The target was a putative transcriptional regulator from bacteria.

Target sequence: MKKPTDVELEILQVLWQHGPSTVRFVNDELNKLRDTETGYTTTLKMLQLMTEKGLTDRDTSTRTHIYHAVITQEDTQKTLVNRLMDTAFGGSAKKLVMQALGNKKTSKKELEEIKKMIDDLEKGGETS

Starting binder sequence: SSKEILIRTASVMARRTGDPAFRRLIDAVREGDEARFKRVLRGLGPELRREFAAIATEFLIEEARNQ

Backbone model:
Amino acid sequence: MKKPTDVELEILQVLWQHGPSTVRFVNDELNKLRDTETGYTTTLKMLQLMTEKGLTDRDTSTRTHIYHAVITQEDTQKTLVNRLMDTAFGGSAKKLVMQALGNKKTSKKELEEIKKMIDDLEKGGETS
Amino acid sequence: SSKEILIRTASVMARRTGDPAFRRLIDAVREGDEARFKRVLRGLGPELRREFAAIATEFLIEEARNQ
């Protein structure tokens, strides 16, 4: 499953709240929510990339394309809460270790790889 | 931060619902107890879980916008 970036999530919120929308409408809504204006062309590019990633789709039957969200709000919100928990608890690496220990016999080399992953995540994932 | 978002969300839910589970969620975040947090969260009904997720998402977006 492709995870939306923060900007992509803002666009998805517009589409979930207002339904299928034009690039102009999405751009106008984003600019109400931001201190700095986002250009129409930037929003168009984001929607095109989001369609390529499978987050949105568009109806091209008319000259003015209409975009809608493909992923559901409920599933996306659940995914975001899981991501918040993983970040808050440092749990992604811990979860992998617990699953490996509980779900299958884990070799000594697999355990060392998992330990290295945890060490790397703690060093690289630190927030201040 | 992610901890702050989770604590803010549980605090709002505690005020709205009066359900003691949300205090337990706050405690789990502060104690770093992910298993307990997940267990309490799963023990909520689906409507409360959905509302929690919606509020947490709003705070996540708000924090990202203010960066």

All structures were generated by a model, and effects on binding were predicted from them rather than measured.

## Round 1: positions 4 and 61

Changing binder Glu4 to Arg and Ile61 to Leu gave a design that ranked higher and became the incumbent, the design on which further changes were made. In helix 4, Leu61 kept isoleucine's contacts with target Leu9 and Gln13 and added Glu10, while position 4 stayed outside the interface. Binder Arg50 also met target Glu74, and binder Phe52 met target Val81. Better seating of helix 4 was a plausible cause, although neither change was tested alone.

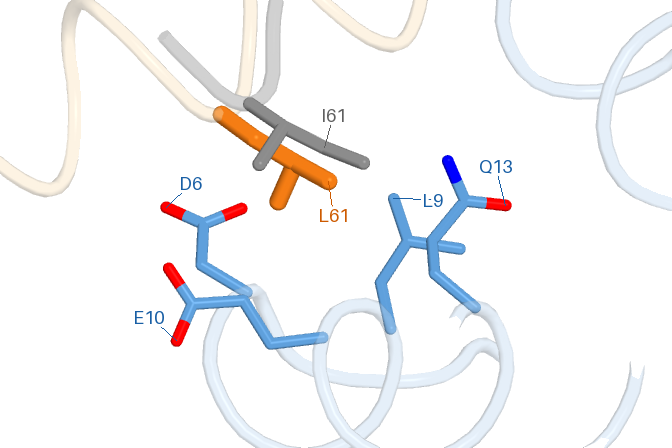
Binder Ile61 to Leu, with the old side chain gray, the new one orange, and target Asp6, Leu9, Glu10 and Gln13 blue. Each close-up shows one of several predicted models, with close polar atoms joined by dashes; the text counts only contacts that most of the models share.

## Round 2: positions 3 and 61

Lys3 to Trp with Leu61 to Met ranked far below the incumbent. Met61 kept leucine's partners, but position 3 in helix 1 left target Ala88 for Ile114. The binder shifted, its Val29 and Phe52 losing target Phe89 and Val81, respectively. The bulky indole may have disturbed the fit.

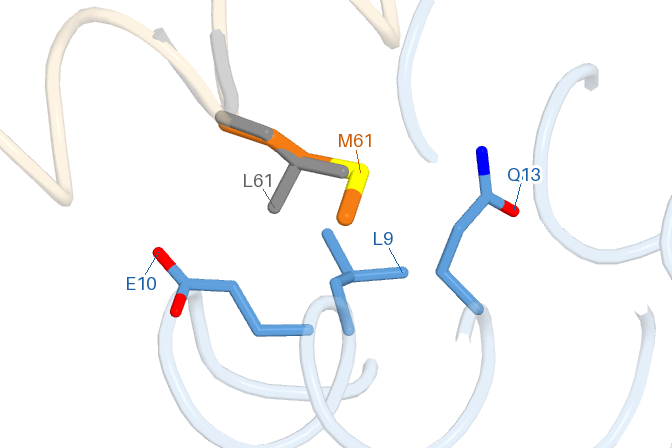
Leu61 to Met near target Leu9, Glu10 and Gln13, with the old binder superposed on the new pose.

## Round 3: positions 6 and 53

Leu6 to Val and Ala53 to Leu were together computed to be strongly unfavorable. Binder Leu6 had rested against target Leu84 and Met85, and Ala53 against target Gln77, but the variant could not be placed reliably. Valine may have left a hydrophobic gap, or leucine crowded a site suited to alanine.

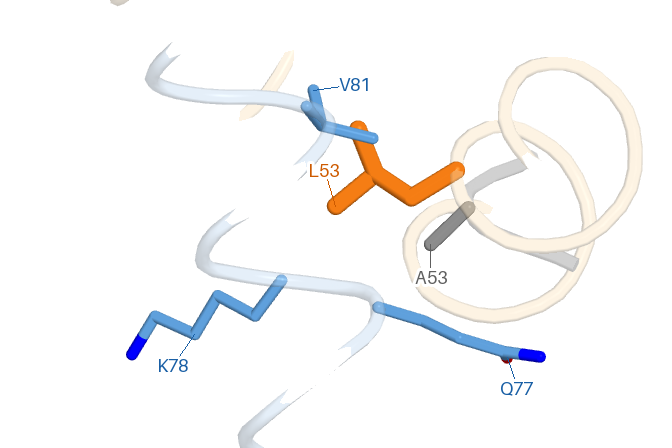
Ala53 to Leu, overlaid on the incumbent's pose near target Gln77, Lys78 and Val81.

## Round 4: positions 53 and 60

Ala53 to Lys with Leu60 to Arg was predicted to diminish binding sharply. The original helix 4 residues had touched target Gln77 and Leu84, respectively, and no dependable complex emerged for their replacements. Long, charged side chains would probably have been costly to bury there.

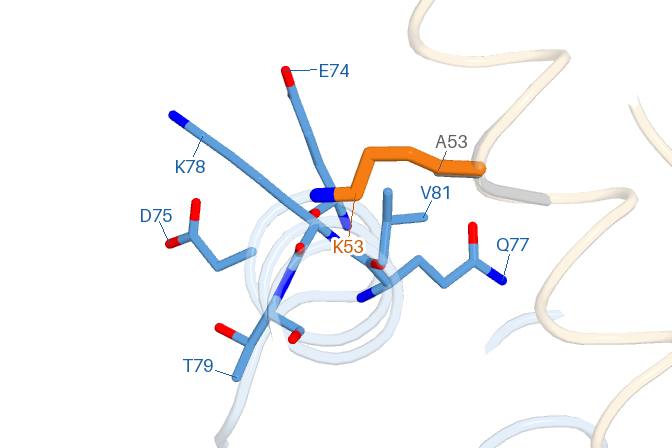
Ala53 to Lys, overlaid on the incumbent's pose near target Glu74, Gln77, Lys78 and Val81.

## Round 5: positions 52 and 60

The design ranked lower with Phe52 to Ile and Leu60 to Met. Met60 reached target Leu80 as well as Leu84, but Ile52 lost the ring's contact with target Val81, and binder Val29 parted from target Phe89. These losses may have outweighed the gain.

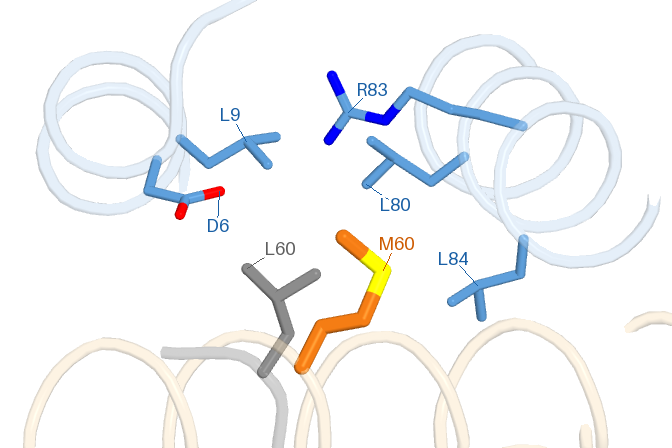
Leu60 to Met among target Asp6, Leu9, Leu80 and Leu84.

## Round 6: positions 28 and 52

Ala28 to Leu with Phe52 to Met ranked far worse. Ala28 in helix 2 had only grazed target Phe89, while Phe52 had lain against target Val81. The variant's placement was uncertain, so crowding by the larger leucine remained a conjecture.

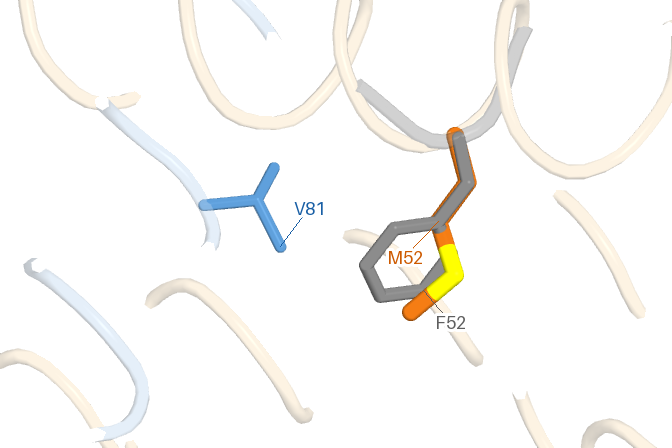
Phe52 to Met, overlaid on the incumbent's pose beside target Val81.

## Round 7: positions 34 and 57

Changing Glu34 to Ile and Thr57 to Phe was computed to be highly unfavorable. Glu34 in helix 3 had touched target Phe89 and formed a salt bridge with Lys94, despite the like charge of target Asp86 nearby. Thr57 had sat among target Leu9, Gln77 and Leu80, where a phenyl ring may not have fitted. No reliable pose was available to check this.

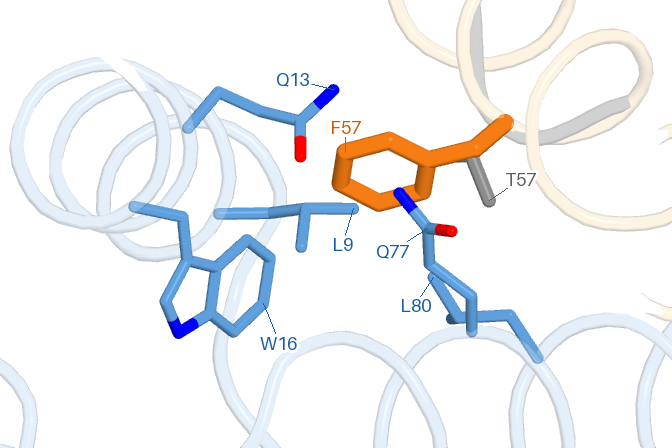
Thr57 to Phe, overlaid on the incumbent's pose among target Leu9, Gln13, Gln77 and Leu80.

## Round 8: positions 37 and 57

Phe37 to Leu with Thr57 to Val ranked much lower. Phe37 in helix 3 had contacted target Met85 and Phe89, natural partners for an aromatic ring, while Thr57 had offered a hydroxyl near target Gln77. Losing either feature could explain why the variant found no clear binding mode.

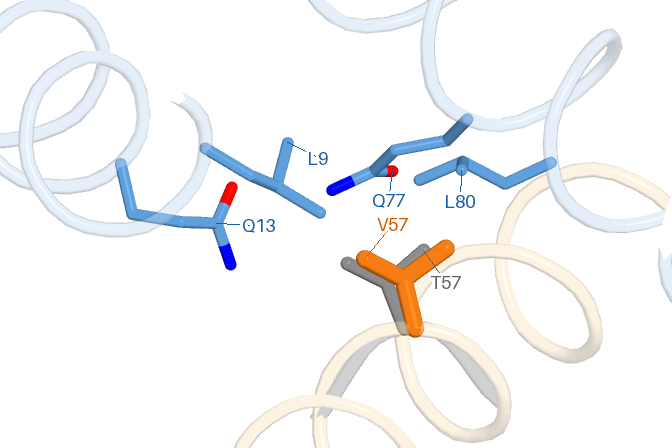
Thr57 to Val, overlaid on the incumbent's pose among target Leu9, Gln13, Gln77 and Leu80.

## Round 9: positions 2 and 65

Ser2 to Glu and Arg65 to Asn were predicted to diminish binding greatly. Ser2 had nestled against target Leu84, Thr87 and Ala88, and Arg65 had touched target Leu33 and formed a salt bridge with Glu10. The new pose was unreliable, but neutral asparagine could not preserve that ion pair, and glutamate probably suited the largely nonpolar patch poorly.

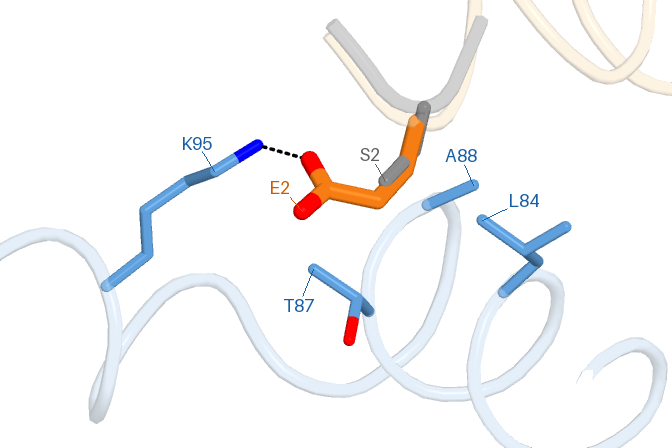
Ser2 to Glu near target Leu84, Thr87, Ala88 and Lys95.

## Round 10: positions 2 and 15

Ser2 to Ala with Arg15 to Glu ranked about level with the incumbent, which was retained. Ala2 preserved the contacts with target Leu84, Thr87 and Ala88, suggesting that small size mattered more than the hydroxyl. Neither residue at position 15 engaged the target consistently.

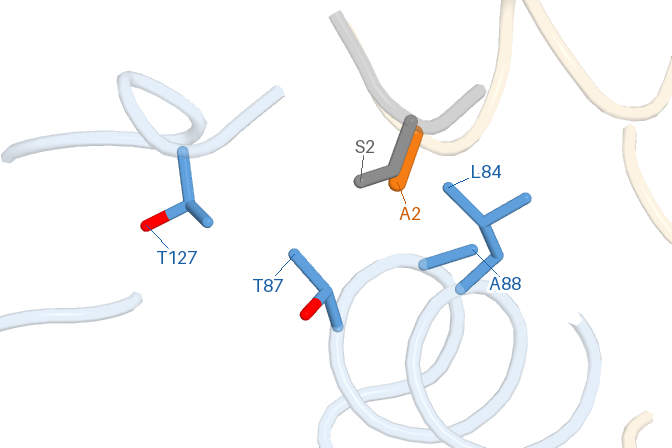
Ser2 to Ala beside target Leu84, Thr87 and Ala88.

## Round 11: positions 3 and 59

Lys3 to Arg with Phe59 to Val ranked better, and both changes were carried forward. Arg3 touched target Ala88 as lysine had, and position 59 made no lasting target contact in either form. Binder Val29 lost target Phe89, Thr57 lost target Leu80, and Arg50 lost a salt bridge to target Glu74. The contacts therefore did not explain the improvement.

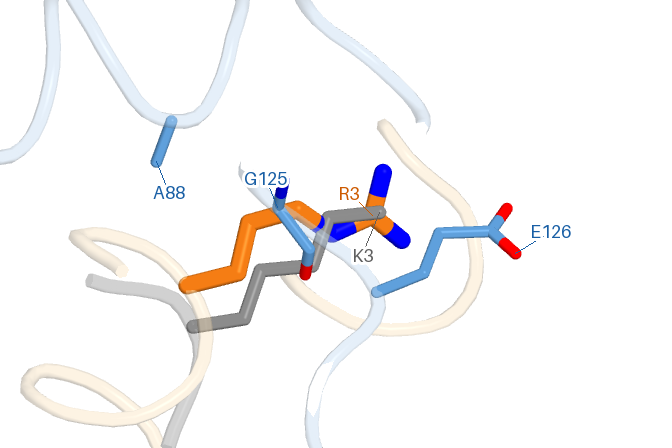
Lys3 to Arg near target Ala88, Gly125 and Glu126.

## Round 12: positions 3 and 37

With Arg3 to Ser and Phe37 to Met, the design ranked far lower. The changes shortened the side chain facing target Ala88 and removed the ring facing target Met85 and Phe89, and no trustworthy pose resulted. Flexible methionine may have been a poor substitute for a flat aromatic surface.

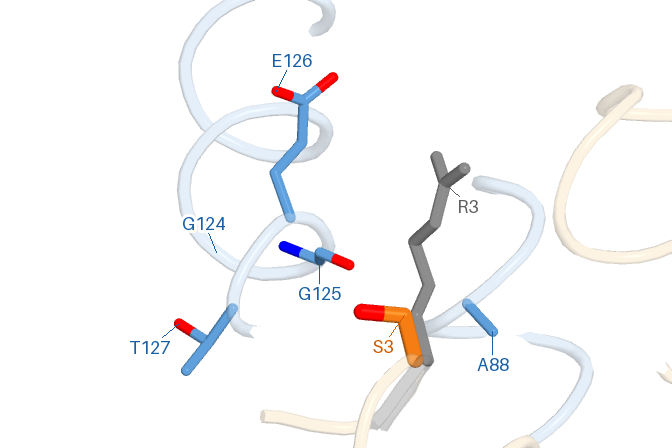
Arg3 to Ser, overlaid on the incumbent's pose near target Ala88, Gly125 and Glu126.

## Round 13: positions 34 and 37

Glu34 to Met with Phe37 to Ile was computed to be very unfavorable. Both original residues had touched target Phe89, and Glu34 had also paired with target Lys94. The new contacts could not be established, but another large drop on replacing Phe37 pointed toward the lost ring, without isolating it.

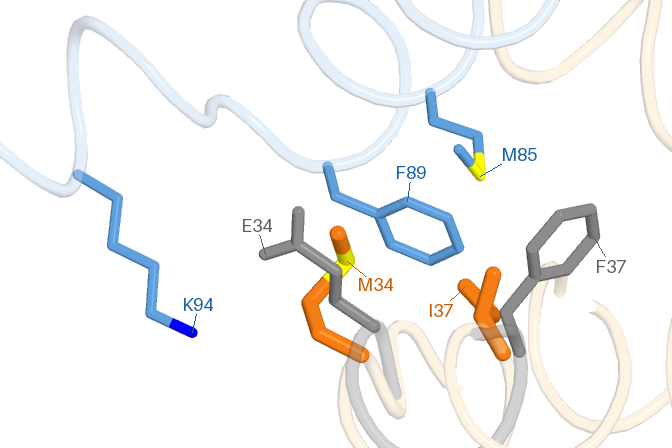
Glu34 to Met and Phe37 to Ile, overlaid on the incumbent's pose near target Met85, Phe89 and Lys94.

## Round 14: positions 60 and 64

Leu60 to Tyr and Ala64 to Tyr were predicted to boost binding, and the variant became the incumbent. Tyr60 kept leucine's contact with target Leu80, added Leu9 and Asp6, and hydrogen-bonded to Asp6. Tyr64 reached target Glu10 in addition to alanine's partner, Asp6. Binder Thr57 gained target Gln13 and Leu80, and Arg65 packed against target Glu10, although Leu61 lost target Asp6. Tyrosine's ring and hydroxyl plausibly suited this boundary between hydrophobic and acidic surface.

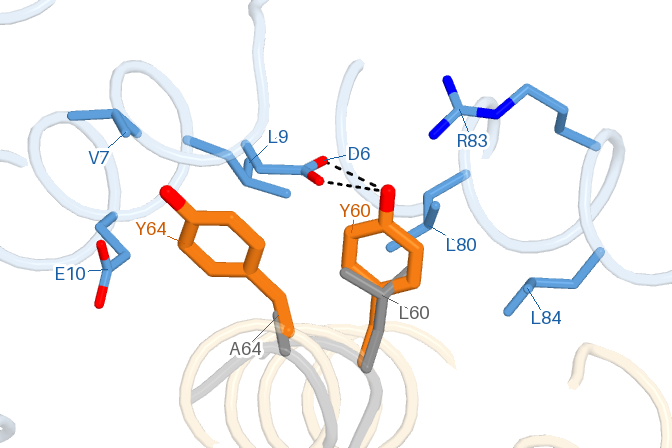
Leu60 to Tyr and Ala64 to Tyr among target Asp6, Leu9, Glu10 and Leu80.

## Round 15: positions 33 and 52

Asp33 to Thr with Phe52 to Ile left the ranking essentially unchanged and was not adopted. Binder loop position 33 only brushed target Phe89 before and after, while Ile52 again lost target Val81. That contact appeared dispensable here, hinting that the drop in round 5 involved Met60 or the earlier sequence background.

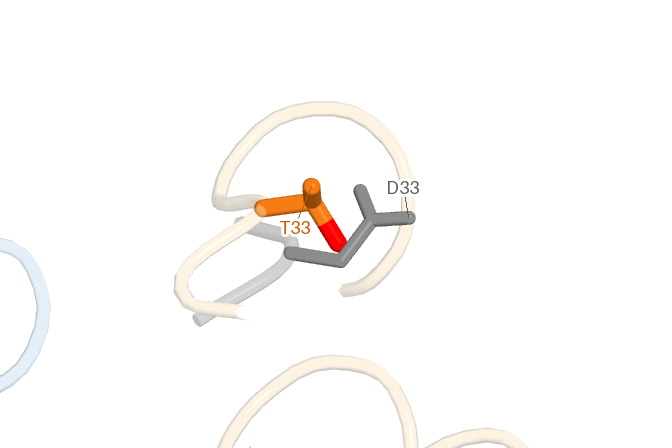
Asp33 to Thr, with no target residue near enough to be drawn.

## Round 16: positions 30 and 34

Arg30 to Met and Glu34 to Ala were computed to be roughly neutral, so the incumbent stood. Position 30 stayed off the interface. Ala34 still touched target Phe89 without placing a negative charge beside target Asp86, and binder Arg50 regained its salt bridge to target Glu74. These apparent electrostatic gains brought no clear benefit.

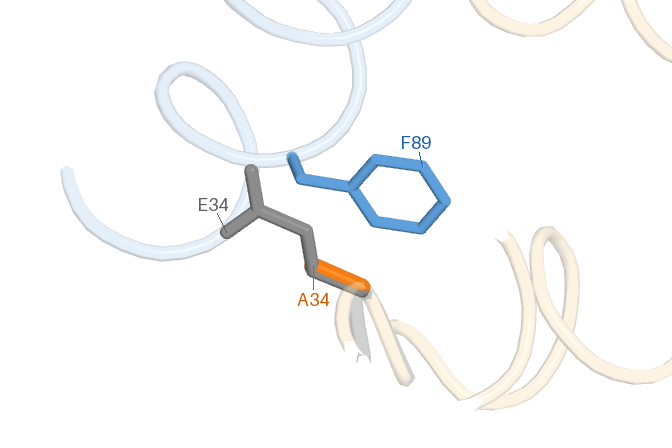
Glu34 to Ala beside target Phe89, with the old binder superposed on the new pose.

## Round 17: positions 34 and 52

Glu34 to His with Phe52 to Ser ranked about the same and was not kept. His34 maintained the contact with target Phe89 without the like charge near Asp86, while Ser52 lost target Val81. Both positions seemed tolerant in this background, although opposing effects could have cancelled.

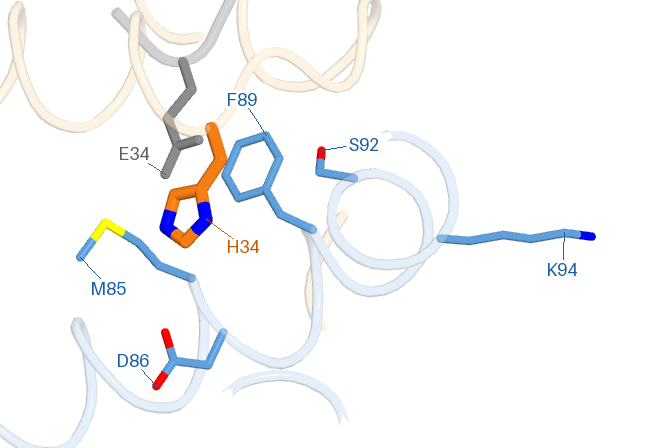
Glu34 to His near target Met85, Asp86, Phe89 and Lys94.

## The final design and the target's preferences

The best design was that of round 14, which ranked far higher than the start and had a confidently predicted interface. It carried Lys3 to Arg, Glu4 to Arg, Phe59 to Val, Leu60 to Tyr, Ile61 to Leu and Ala64 to Tyr.

Final binder sequence: SSRRILIRTASVMARRTGDPAFRRLIDAVREGDEARFKRVLRGLGPELRREFAAIATEVYLEEYRNQ

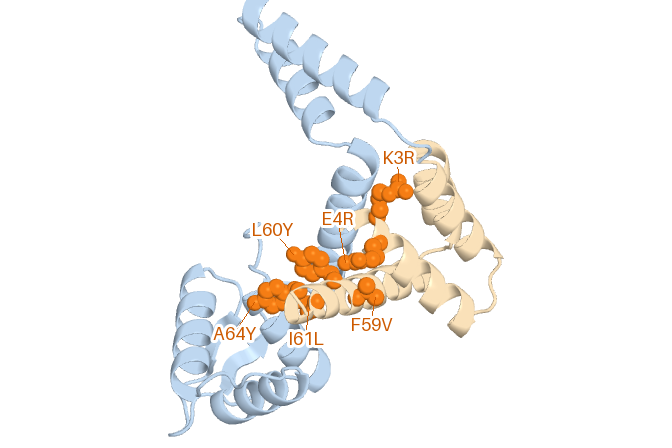
The final complex, with the target pale blue, the binder pale orange and side chains that differ from the start as orange spheres.

Because changes came in pairs, preferences at single positions remained inferences. Against the target patch of Leu84, Met85, Ala88 and Phe89, the predictions favored a small residue at binder position 2, Arg3, hydrophobic Leu6 and aromatic Phe37, supported by the unvaried Ile5 and Leu41. Along binder helix 4, they favored compact Ala53 and Thr57 facing target Gln77, Leu61 against target Leu9 and Gln13, tyrosines at 60 and 64 beside target Asp6, and positively charged Arg65 paired with target Glu10. Binder positions 34 and 52 accepted some substitutions once the tyrosines were present.

The predictions disfavored designs that removed the Phe37 ring or the Arg65 charge, shortened Leu6, enlarged position 53 or 57, put Trp or Ser at position 3, or introduced Glu at position 2 or Arg at position 60.